Reading a nanobody interface on a YjbQ family protein

A glutamate on a helix sits in the middle of this site, with more acidic residues beside it and a tyrosine-bearing loop nearby. The target is a YjbQ family protein from Anaerolineae, possibly a single domain of it, and the binder is a nanobody. All structures and binding effects here come from computation, not experiment.

Target: MVVTQEFHLSTEGYCDIHNITEAVAAAVQASGLNQGIATVFTPSATSAITTVEYESGMLADFEDFFERVAAQAWEYKHNQRWHDGNGFSHVRAALLGPSLSVPFTNKRLMLGTWQQIVFIDFDNRRRSRKVIIQLIGD

Starting nanobody: DVQLVESGGGVVQPGGSLRLSCVASGYISSFSSSGWYRQAPGKEREKVAHIYWGGTITYADSAKGRFTISRDESKNTVYLQMNSLRPEDTAAYYCRARFRSLLGIYWGQGTLVTVSS

Numbering runs sequentially along each chain, without an antibody scheme. The central glutamate is the target's E63, initially met by the binder's S33, R96 and R98. CDR2 lies along that helix, while the framework reaches the target's Y14 and R125. Each design is built on and compared with the best so far, called the template. Mutated positions always belong to the binder.

1. In CDR3, L103 rests against the target's Y54, E55 and S56, and I105 against its D16. Is L103->P/I105->L favourable or unfavourable for binding? Favourable, by prediction, and this becomes the template. P103 keeps Y54 and E55, L105 keeps D16, and the binder's H50 gains a hydrogen bond to E63. Proline may steady the loop, or leucine may fit better; the pair cannot be separated here.

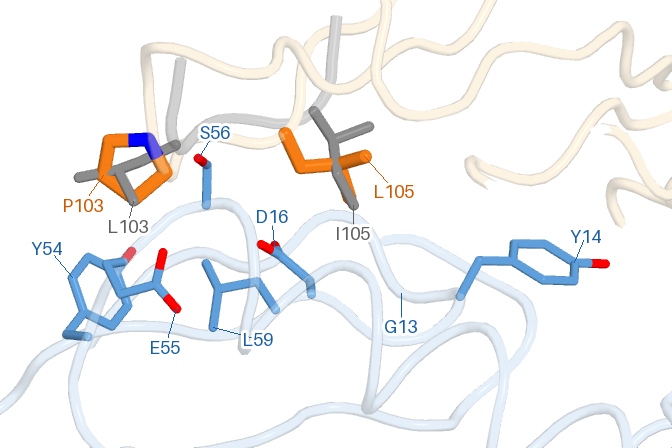
L103->P/I105->L near the target's D16, Y54, E55 and S56, with old side chains gray, new ones orange and target residues blue. Here and below, any dashes link polar atoms that lie close in one sampled model; some don't hold up in repeat predictions, and the text doesn't count them.

2. In CDR2, H50 hydrogen-bonds to the target's E63, while Y52 lies across E63, D64 and E67 and hydrogen-bonds to E67. Would you expect H50->R/Y52->E to help engagement? No, it should hinder it greatly, so the template stays. R50 forms salt bridges with E63 and D64, and E52 with the target's R68, but E52 also crowds the like-charged D64, and the binder's S33 loses its bond to E63. Repulsion and the missing aromatic ring probably outweigh the new charge pairs.

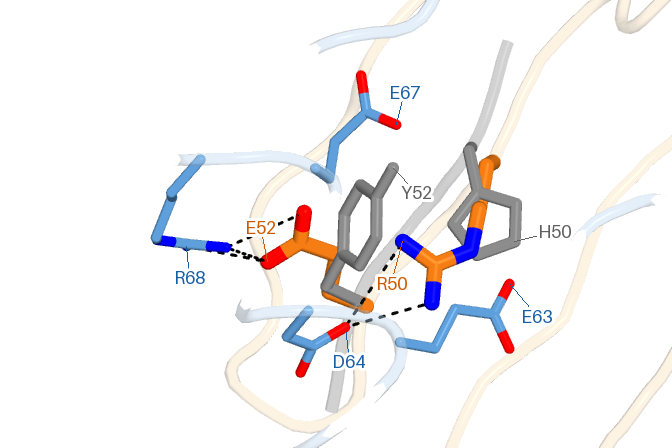
H50->R/Y52->E beside the target's E63, D64, E67 and R68.

3. In CDR3, S101 only grazes the target's S56, and P103 sits on its Y54 and E55. Does S101->D/P103->G make a better or a worse binder? A worse one, as modelled, and it is dropped. D101 remains peripheral, while G103 merely brushes the target's Y54 and L59. Lost packing and a floppier loop are likely costs, though added negative charge may contribute.

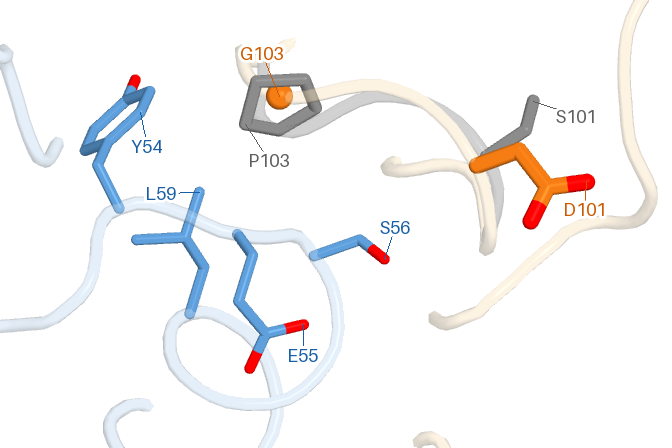
S101->D/P103->G with the target's Y54, E55, S56 and L59.

4. L105 leans on D16, in a strand of the target. What does L105->V do to the interaction? It is predicted to loosen it, so leucine stays. V105 makes no lasting contact, and the binder's S33 loses its hydrogen bond to E63. Valine, one carbon smaller, seems too short to reach.

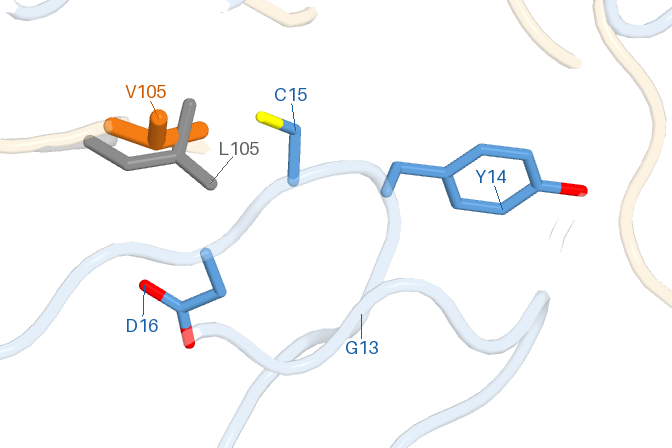
L105->V near the target's G13, Y14, C15 and D16.

5. G54, in CDR2, has no consistent contact with the target. Is G54->S favourable or unfavourable? The prediction is favourable, making this the template. S54 hydrogen-bonds through its backbone to the target's D64. The binder's R98 now also packs against E63, although H50 loses its bond there. Serine is less flexible than glycine and may hold the loop where it can meet D64.

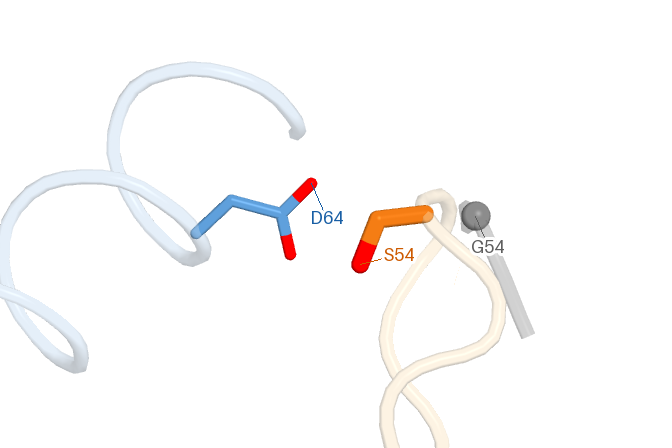
G54->S next to the target's D64.

6. L105 still contacts the target's D16. Should L105->F help the binder engage? No, a large loss is predicted, and the template stands. F105 still touches D16, and the binder's R96 gains a hydrogen bond to the target's G13 backbone, but loses its salt bridge with E63. In the framework, E44 stops packing on the target's R125, and R45 loses its backbone bond to Y14. The bulky ring apparently pushes neighbouring contacts out of place.

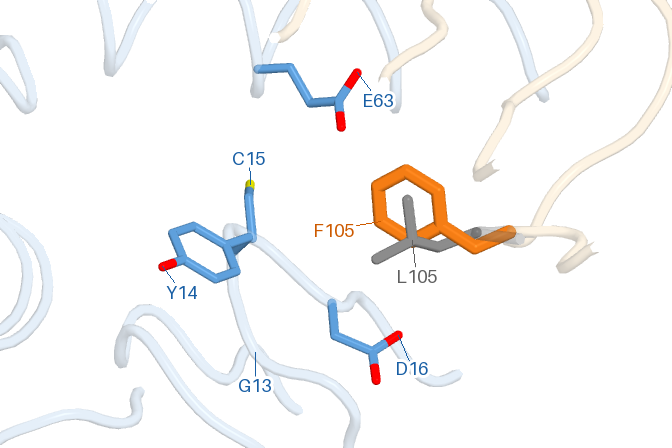
L105->F among the target's G13, Y14, C15, D16 and E63.

7. In CDR3, G104 skims the target's L59, next to L105 on D16. How would you assess G104->L/L105->R, as a better binder or a worse one? Much worse, by computation, so neither mutation is kept. L104 hardly reaches the target's Y54. R105 makes salt bridges with D16 and E63 and hydrogen bonds to the G13 and Y14 backbone. Yet the same E44 and R45 contacts vanish as with phenylalanine, and the binder's K47 trades its E67 salt bridge for packing on Y14. Extra bulk at either position may be shifting the framework.

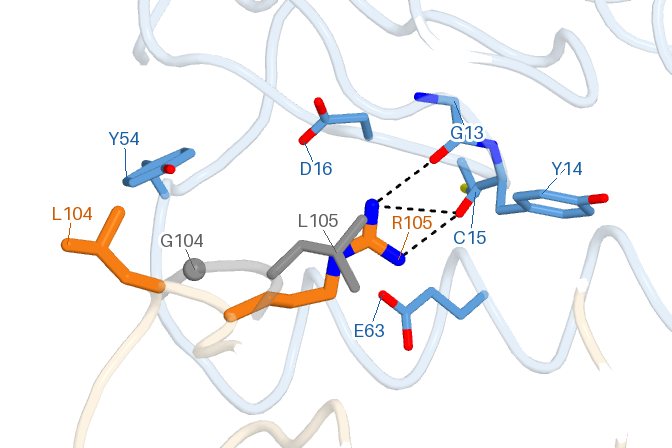
G104->L/L105->R with the target's G13, Y14, D16, Y54 and E63.

8. F99, in CDR3, makes only glancing contact with the target's S56. What does F99->V do to the interaction? Nothing notable; it is predicted to hold, and the template keeps F99. V99 is just as marginal, suggesting that the ring contributes little here.

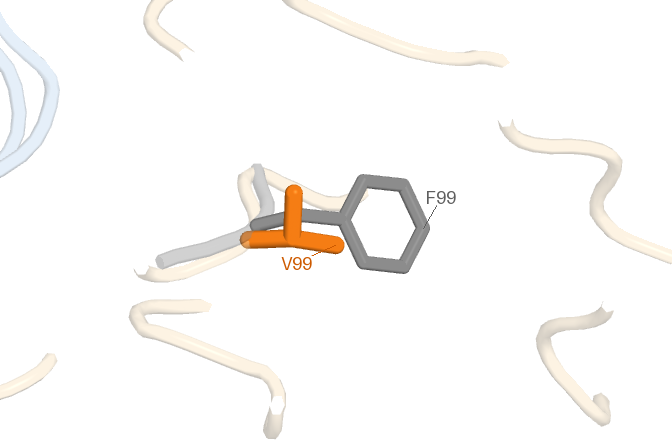
F99->V, with no target residue close enough to be drawn.

9. R98, in CDR3, hydrogen-bonds to the target's C15 backbone, packs against L59 and E63, and forms a salt bridge with E63; S101 grazes S56. Is R98->F/S101->M favourable or unfavourable? Strongly unfavourable in the model, and it is set aside. F98 keeps the packing but neither polar bond, and M101 stays peripheral. The binder's W53 also slips off the target's G57, and P103 off E55. Losing arginine's charge and hydrogen bonding is the likelier cause.

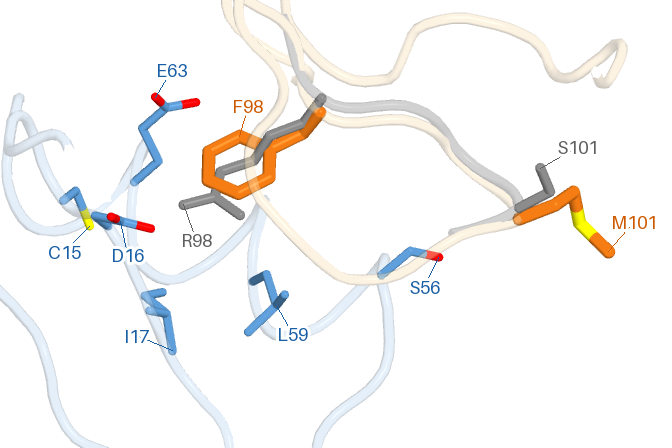
R98->F/S101->M near the target's C15, S56, L59 and E63.

10. W53, in CDR2, covers the target's G57 and A60, while P103 rests on its Y54 and E55. Would you expect W53->T/P103->T to aid engagement? Yes, it should help, and it becomes the template. T53 touches only A60, and the binder's R98 loses its packing on E63, but T103 reaches L59 as well as Y54 and E55. That broader fit may explain the gain, though either mutation could be responsible.

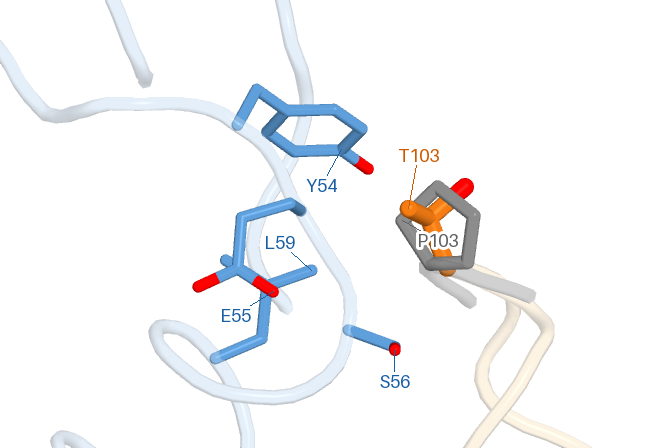
P103->T against the target's Y54, E55, S56 and L59.

11. T53 sits on the target's A60, and S54 now hydrogen-bonds to D64 through its side chain. Does restoring the original residues, T53->W/S54->G, give a better or a worse binder? A worse one is predicted, so both reversions are discarded. W53 regains the target's G57, but G54 loses hold of D64. Together with design 5, this suggests that serine matters, while leaving threonine's own contribution uncertain.

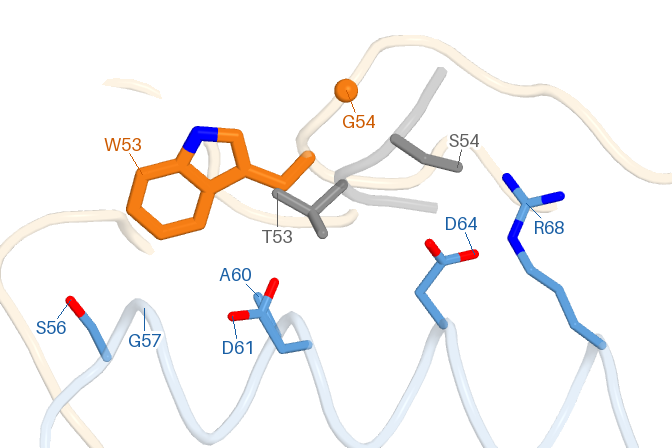
T53->W/S54->G along the target's G57, A60 and D64.

12. R96, in CDR3, hydrogen-bonds to the target's Y14 backbone and pairs with the charge of E63; F99 brushes S56. What does R96->E/F99->T do to the interaction? It is expected to loosen it severely, and the template remains. No reliable bound arrangement emerges, so there are no new contacts to read. Since position 99 tolerated valine, the main suspect is a negative charge placed where it would face E63.

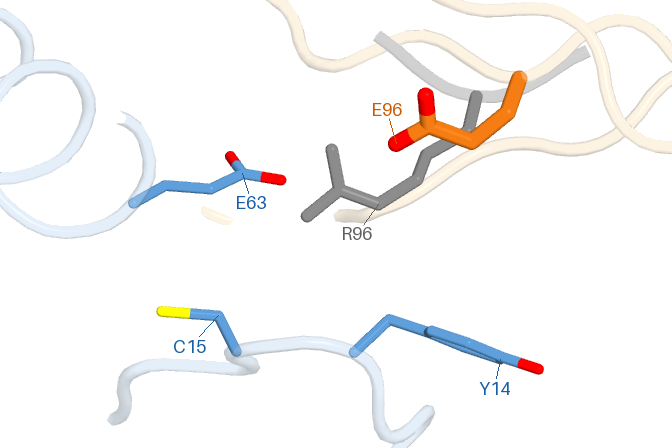
R96->E with the target's Y14, C15 and E63.

13. S54 bonds to the target's D64, and T103 nestles against its Y54, E55 and L59. Is S54->T/T103->D favourable or unfavourable? Very unfavourable, as computed, and it is not carried forward. T54 packs on D64 and hydrogen-bonds to it and to the target's R68. D103 gains a bond to the S56 backbone but loses L59. The contacts alone do not explain so large a drop; a carboxylate beside the target's E55 is a plausible cost.

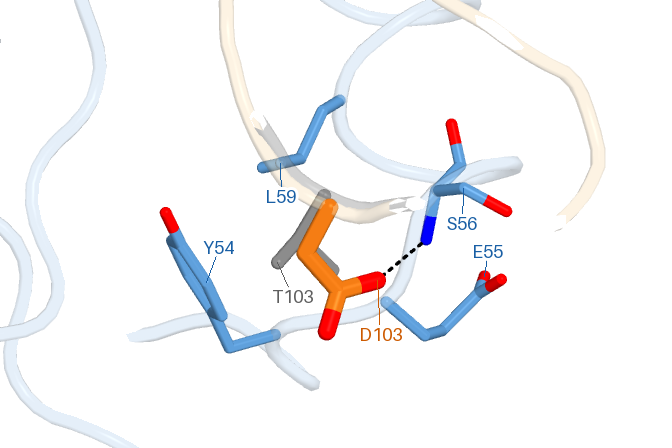
T103->D beside the target's Y54, E55, S56 and L59.

14. S54 holds the target's D64, while R98 links its C15 backbone and E63. Should S54->W/R98->W help engagement? No, it should hinder it badly, leaving the template unchanged. The model cannot place this binder with confidence. Tryptophan lacks arginine's charge, and either large ring could be hard to accommodate.

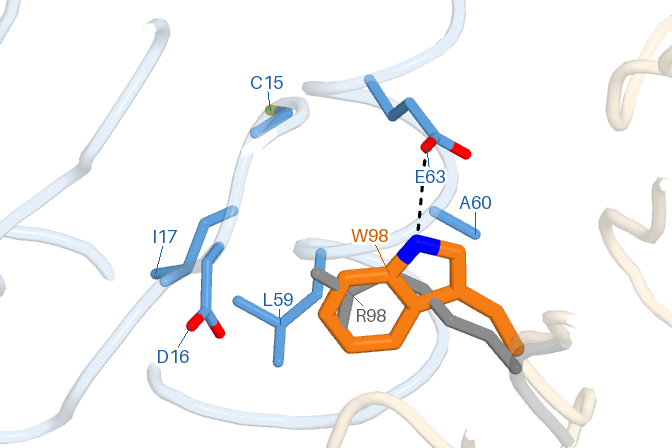
R98->W near the target's C15, L59, A60 and E63.

15. R98 bonds to the target's C15 and E63, and L102, also in CDR3, scarcely meets S56. Would you judge R98->Y/L102->N a better or a worse binder? Far worse, by prediction, so the template stays. Y98 preserves the C15 backbone bond and packs on L59, A60 and E63, but cannot form the salt bridge. N102 stays marginal, the binder's R45 gains a salt bridge with the target's E12, and T103 loses L59. Every aromatic tried at 98 fares poorly, pointing to the lost charge, although each came with a second mutation.

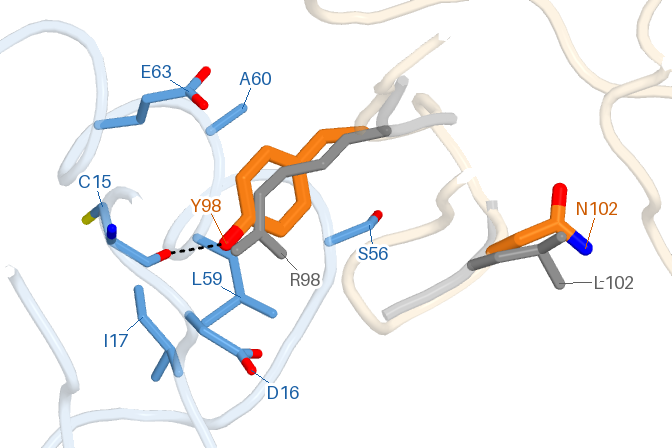
R98->Y/L102->N with the target's C15, S56, L59, A60 and E63.

The best overall is design 10, which carries W53->T/G54->S/L103->T/I105->L relative to the start. It is predicted to bind far better than the starting nanobody, with a confidently modelled interface.

Final nanobody: DVQLVESGGGVVQPGGSLRLSCVASGYISSFSSSGWYRQAPGKEREKVAHIYTSGTITYADSAKGRFTISRDESKNTVYLQMNSLRPEDTAAYYCRARFRSLTGLYWGQGTLVTVSS

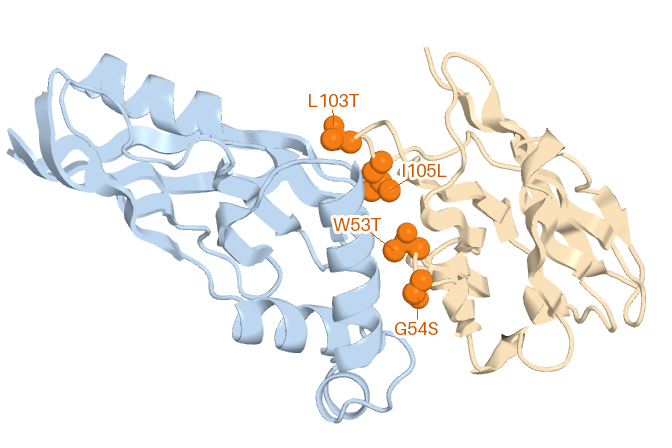
The whole final complex, with the target pale blue, the binder pale orange and side chains that differ from the start as orange spheres.

For this target, the predictions favour arginines at binder positions 96 and 98, tying E63 to the backbone of Y14 and C15, with the binder's S33 and H50 adding hydrogen bonds to E63. Along the target's helix, they favour keeping tyrosine at 52 and a small serine at 54 facing D64, with threonine sufficient at 53. At 103 they favour a compact, uncharged side chain that reaches the target's Y54, E55 and L59. At 105, leucine fits against D16, where valine seems too short and phenylalanine too bulky. Position 99 looks more forgiving.

The predictions also favour preserving the framework contacts, in which the binder's Y37, R45 and W107 meet Y14, E44 meets R125, and K47 meets E67. They argue against acidic side chains facing this acidic surface, aromatics in place of R98, and extra bulk at 104 and 105, even when it brings new salt bridges.